Q: A tryptophan sits in a loop beside a leucine-rich helical patch on the cyclase/dehydrase from Prosthecochloris. That is the site for this 66-residue helical minibinder.

The target sequence: MSKQHLLYTQQIAAGIDTVWEFFSNPMNLERITPPDLHFTVTGGFDDSGSLYEGMEISYTLFPMWNVPVGWVTSITRVDKPLMFEDEQKEGPYEYWRHKHLFREVSGGVEMTDIIDYRLPYGALGELLDFLVINQRLDQVFRYRKKKINEIFELKQTA

The starting binder: DKLERLLEAAREGAEKLAAKNPELAIRIAEGFLDYAEENPDDDDVNDEHSQVLKTVFEEYLEKVNQ

Here is the predicted structure of the unmutated complex.
Amino acid sequence: MSKQHLLYTQQIAAGIDTVWEFFSNPMNLERITPPDLHFTVTGGFDDSGSLYEGMEISYTLFPMWNVPVGWVTSITRVDKPLMFEDEQKEGPYEYWRHKHLFREVSGGVEMTDIIDYRLPYGALGELLDFLVINQRLDQVFRYRKKKINEIFELKQTA
Amino acid sequence: DKLERLLEAAREGAEKLAAKNPELAIRIAEGFLDYAEENPDDDDVNDEHSQVLKTVFEEYLEKVNQ
């Protein structure tokens, strides 16, 4: 049925390997997610922080209204250091795919997040998405952009 | 007519959600209704589509509390 498409782009003043290492480590996602979501990686990572195709990552969060959600993501494609893609294997969406793109530009890296998603339960899901959820996702990604800028600006000045 | 079809379709969705995860259905229903009550001037909570959600979620919560 109706898929939603989100696209967010930002420029990061750092080298592409540094950017890759940050975003390819699931433990860093907690640092760029709004604290009220209580985002926690619960499994599927290892201390090396290396992604691979077929890797499954489990986490929990409270996306809104104190609703607890468990989520399992599968890494479906890795083309280091230019892109990786993940899809929801288990979770609240009928469909969720997230592409992470990195391109060297003058002065740093252009990072692009492309998200395609659809909520389940027919008209109920479509109404919730239209009224609340799409806007909440936008808020999450605006917070993410702000935190990424703070993190990489501190690394530059230190 | 179209609004009635939307309402019935939303009820069907709520029934599927409740059958799969009744605790989540309660949390979502309460969350939306609380959000709507806390934001009475928000255009999103005052339109006909929001009234469909309010109706469906109120019906579900009343059913659960019986």

What evidence is there to go on?

A: Every structure and effect here comes from prediction, with no binding measured.

Q: Binder A10 grazes target A123, L124 and L127, while binder F57 packs against target L124 and L128. Is predicted binding worse or better with A10Q+F57Q?

A: Much worse, and the model cannot place this candidate reliably. Polar amides probably suit this leucine surface poorly, though either change could be responsible.

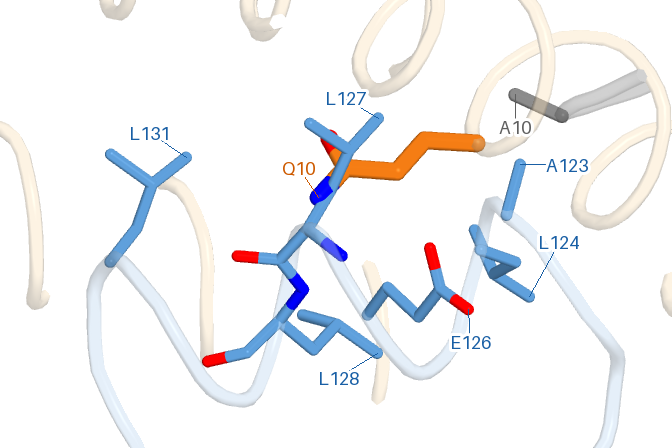
A10Q overlaid on the earlier pose near target A123, L124 and L127, with the old side chain gray, the new one orange and target residues blue. Each close-up shows one of several predicted models, with close polar atoms joined by dashes; a bond that most other predictions lack is treated as absent in the text.

Q: Binder L6 rests on target L127, and binder L24 brushes target V67. I need something at least as good as the best design so far. Does L6A+L24N clear that bar?

A: No, it is predicted to fall far short, with no dependable pose. Both changes give up a leucine, which may cost hydrophobic packing.

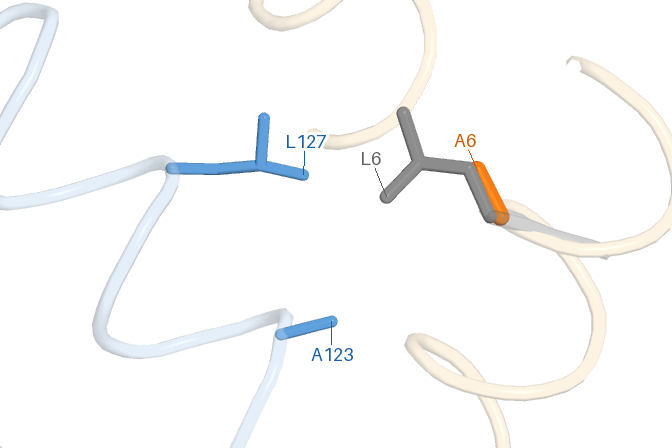
L6A overlaid on the earlier pose, with target A123 and L127.

Q: Binder L6 and A10 both face target L127. I'm curious whether L6S+A10P leaves the target bound more firmly.

A: No, far less firmly in the model, and its placement is uncertain. Serine offers little to a leucine, and proline could disrupt the first helix.

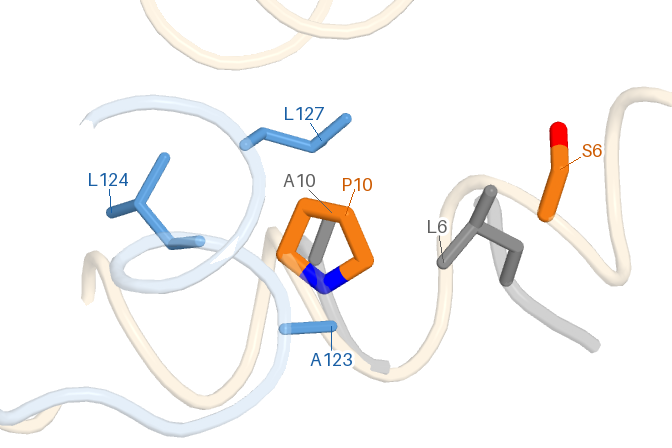
L6S+A10P beside target A123, L124 and L127.

Q: Binder R27 skims target N66, V67 and P68; binder D44 has no steady contact. Is R27Y+D44F harmful or helpful to the complex?

A: Very harmful, by prediction. No trustworthy pose emerges, so the contacts cannot explain why trading these charges for rings fares badly.

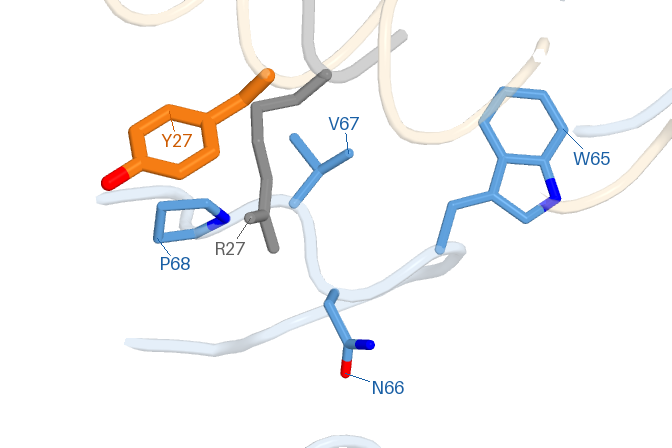
R27Y beside the target loop from W65 to P68.

Q: Binder I28 lightly touches target W65, V67 and L128, and binder L53 packs against target L127, L128 and L131. Does I28F+L53Y improve binding?

A: No, predicted binding is far worse, with the arrangement unresolved. The rings may crowd a snug interface, and tyrosine brings a hydroxyl among leucines.

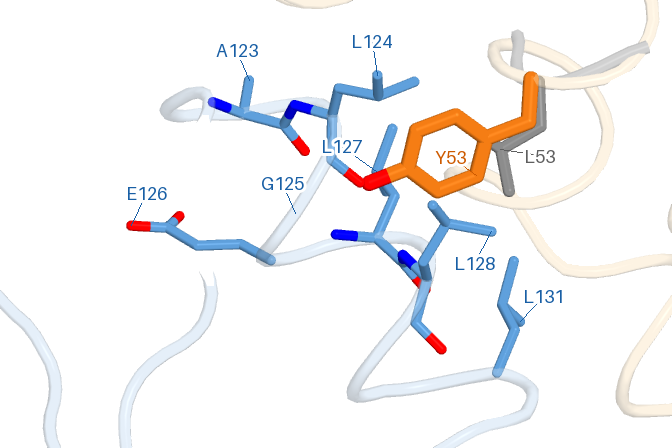
L53Y overlaid on the earlier pose, with target L127, L128 and L131.

Q: Binder L6 meets target L127, and binder A14 just reaches target L124. Is binding increased, decreased or unchanged by L6D+A14S?

A: Sharply decreased in the prediction, which settles on no clear pose. A charge against leucine is a plausible cause, but the serine may contribute.

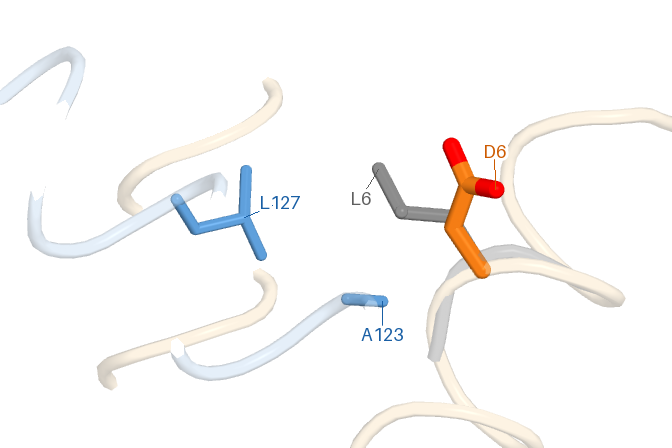
L6D overlaid on the earlier pose, with target A123 and L127.

Q: Binder A14 grazes target L124, as binder S50 does target L131. Is predicted binding worse or better with A14V+S50T?

A: Better, and both changes carry forward. V14 now packs against target L124, while T50 still only brushes target L131. Valine's extra methyl groups probably fill a gap, though its effect is not isolated.

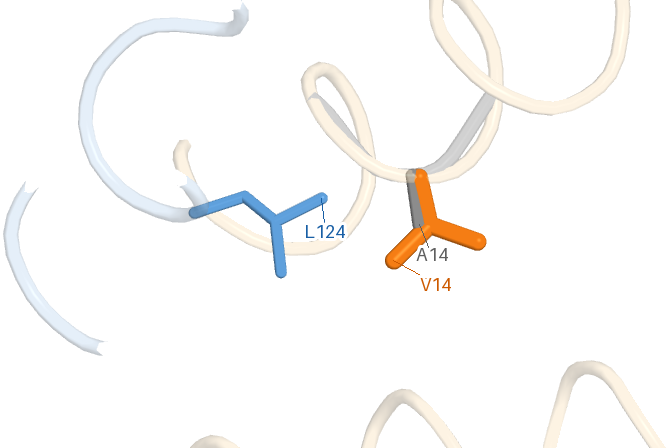
A14V beside target L124.

Q: Binder L6 and V52 both lean on target L127. Does L6V+V52L at least match the best design so far?

A: No, it falls well short in the model, without a reliable pose. Both positions stay hydrophobic, so side-chain length and shape seem to matter too.

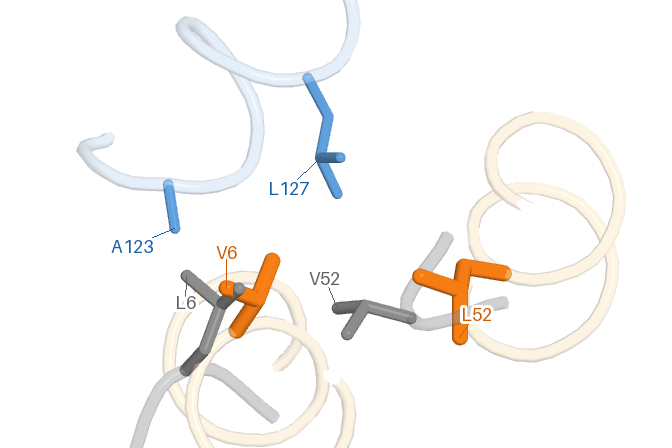
L6V+V52L beside target A123 and L127.

Q: Binder A10 lies lightly against target A123, L124 and L127; binder L17 packs against target Y121 and L124. Would A10M+L17W hold the target more firmly?

A: No, much less firmly by prediction, and where it sits is unclear. Methionine may overfill the space at position 10, or tryptophan may be too bulky at 17.

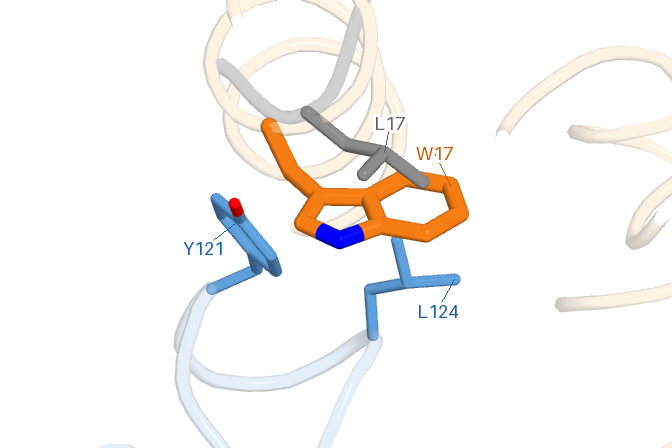
L17W overlaid on the earlier pose, with target Y121 and L124.

Q: Binder N21, in a loop, has no steady contact, and binder H49 packs against target L127 and L131. Is N21H+H49K harmful or helpful?

A: Helpful in the model, so both are kept. H21 brushes target Y121, and K49 adds target F130 to the existing contacts. Lysine's long hydrocarbon stem can plausibly cover more of the patch while its charge stays in water, but either change may supply the gain.

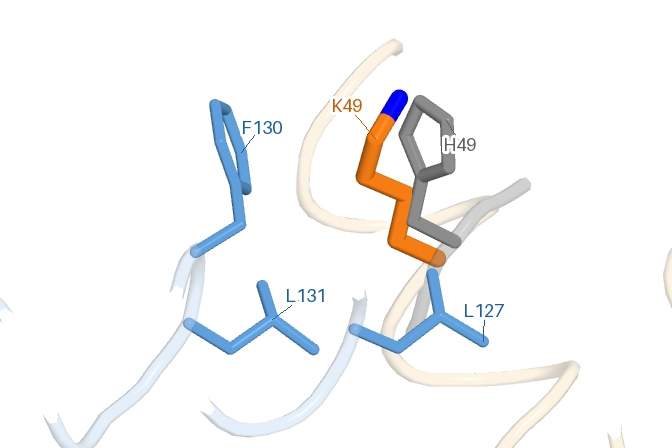
H49K beside target L127, F130 and L131.

Q: Binder L17 sits against target Y121 and L124, and binder L24 grazes target V67. Does L17H+L24E improve binding?

A: No, it is expected to bind far worse, and no pose is convincing. More polar side chains may weaken hydrophobic contact with the target or the binder's own core.

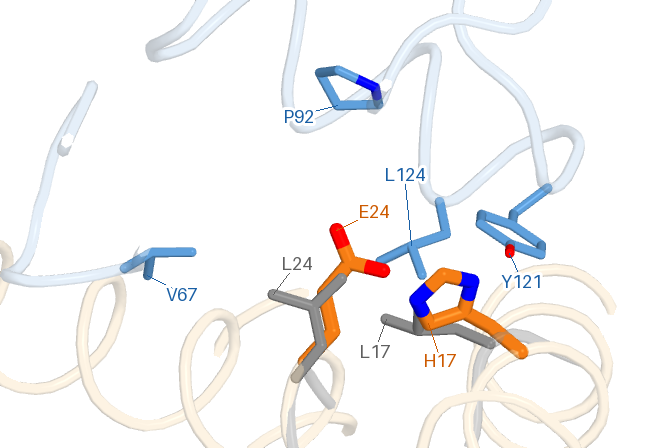
L17H+L24E overlaid on the earlier pose, with target V67, Y121 and L124.

Q: Binder I28 brushes target W65 and L128, while binder F32 packs against target W65, L131 and V132. How would you classify the effect of I28G+F32A on binding?

A: Greatly decreased, as modelled. G28 only grazes target W65, and A32 only grazes target W65, L128 and L131. Binder Y35 moves its packing from target W65 to L131, and binder D44 and D47 reach target F130. Meanwhile binder L6 loses target L127, and binder K49 loses target L131. Removing so much bulk probably leaves a hollow and shifts the fit.

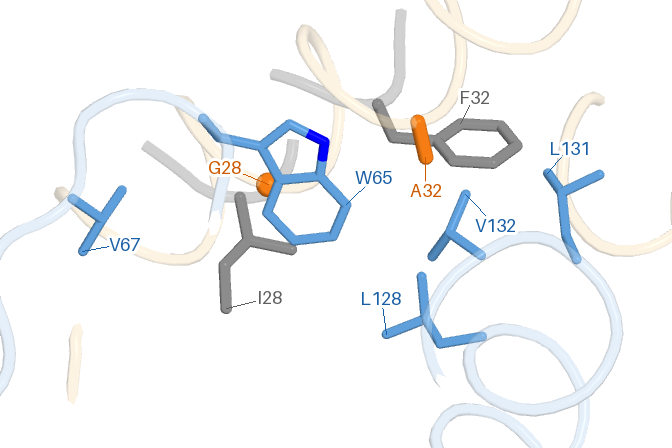
I28G+F32A beside target W65, L128, L131 and V132.

Q: Binder Y35 packs against target W65 and V132, and binder N46 skims target F130 and L131. Is predicted binding worse or better with Y35D+N46R?

A: Better, and the pair joins the best design so far. D35 hydrogen-bonds to target W65 and still packs against it. R46 lies against target F130 and L131 and hydrogen-bonds to the latter's backbone. Target W65 also gains packing from binder I28 and a hydrogen bond from the backbone of binder G31. These bonds likely anchor the patch's edges, though neither change can be credited alone.

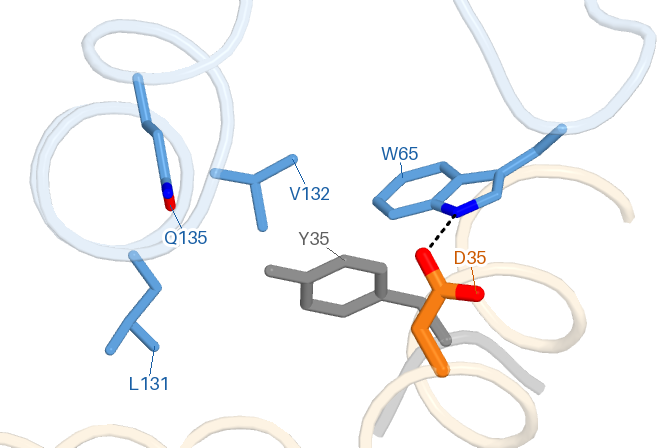
Y35D beside target W65, L131, V132 and Q135.

Q: The binder's Y60 and N65 have no steady target contact. Does Y60F+N65R clear the bar set by the best design so far?

A: Yes, it roughly matches it in the prediction, but is not carried forward. Neither new residue makes a steady contact, which probably explains the tie.

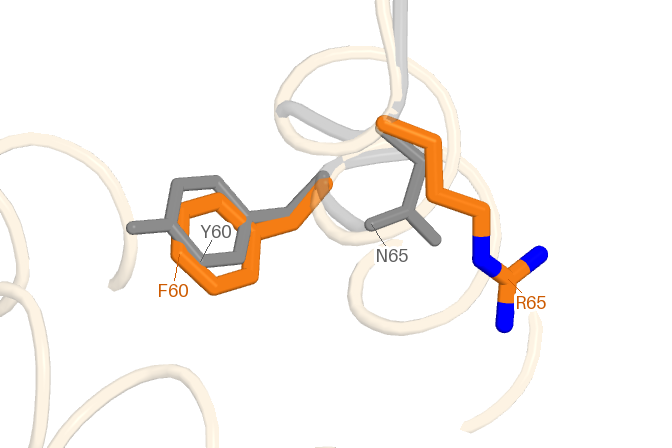
Y60F+N65R, with no target residue near enough to draw.

Q: Binder L17 packs against target Y121 and L124, and binder R27 now hydrogen-bonds to the backbone of target N66. Does L17M+R27M leave the target bound more firmly?

A: No, about as firmly in the model, so neither is kept. M17 preserves both contacts, and M27 swaps the hydrogen bond for packing against target V67 and P68. Binder L24 loses target V67, and binder I28 and G31 lose their packing and hydrogen bond with target W65. Gains and losses may cancel.

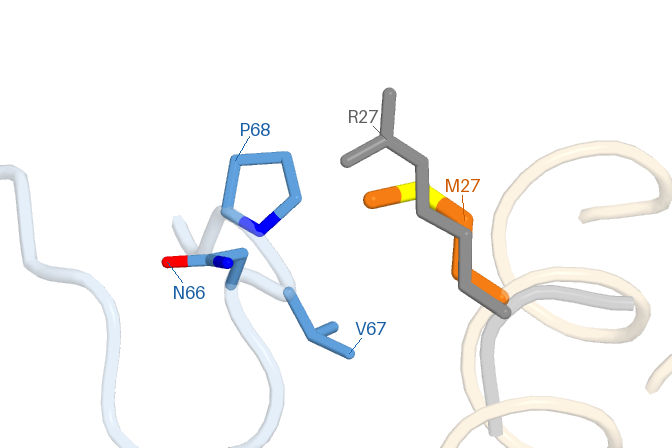
R27M beside target N66, V67 and P68.

Q: Binder K2 has no steady contact, and binder L17 rests on target Y121 and L124. Is K2P+L17F harmful or helpful?

A: Neither; it is predicted to be roughly neutral, and the design stays as it was. P2 makes no steady contact, and proline is often tolerated at a helix's start. F17 keeps target Y121 but no longer packs against L124, and binder L24 loses target V67. Ring-against-ring contact may compensate.

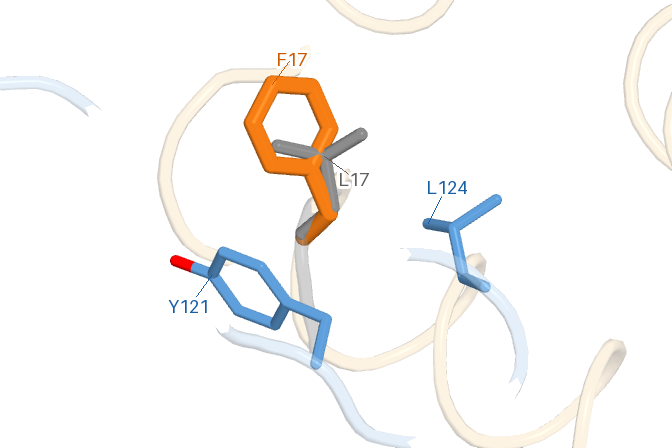
L17F beside target Y121 and L124.

Q: Which design is best overall?

A: The one carrying A14V+N21H+Y35D+N46R+H49K+S50T, which is predicted to bind far better than the start and has a confidently modelled interface.

Its sequence: DKLERLLEAAREGVEKLAAKHPELAIRIAEGFLDDAEENPDDDDVRDEKTQVLKTVFEEYLEKVNQ

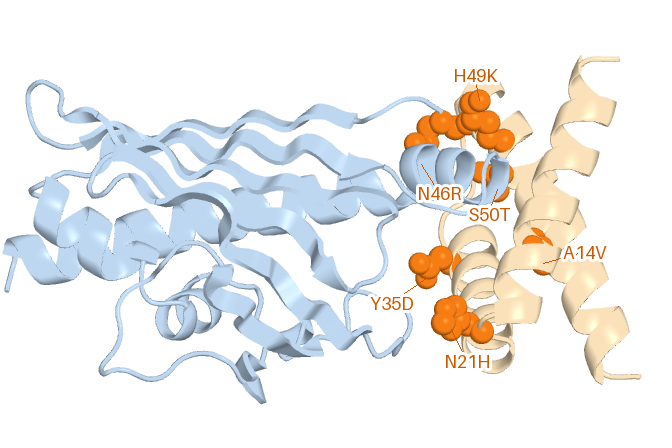
The final complex, with the target pale blue, the binder pale orange and the changed side chains as orange spheres.

Q: What does this target want from a binder?

A: The predictions favor a closely fitted hydrophobic center. Binder L6, V52, L53 and F57 cover the patch formed by target L124, L127, L128 and L131, and binder V14 adds packing against L124. Binder I28 and F32 supply bulk against target W65. Binder K16 and L17 meet target Y121, and position 17 also accepts methionine or phenylalanine.

At the edges, they favor side chains that combine packing with polar ends: binder D35 hydrogen-bonding to target W65, and binder R46 and K49 lying across target F130 and L131. Binder R27 bonds to the backbone of target N66, though methionine is tolerated there.

They argue against putting polar groups in the hydrophobic center, enlarging A10 or L53, or stripping I28 and F32 together, and every candidate replacing L6 fares far worse. Because the changes come in pairs, these lessons about single positions remain inferences.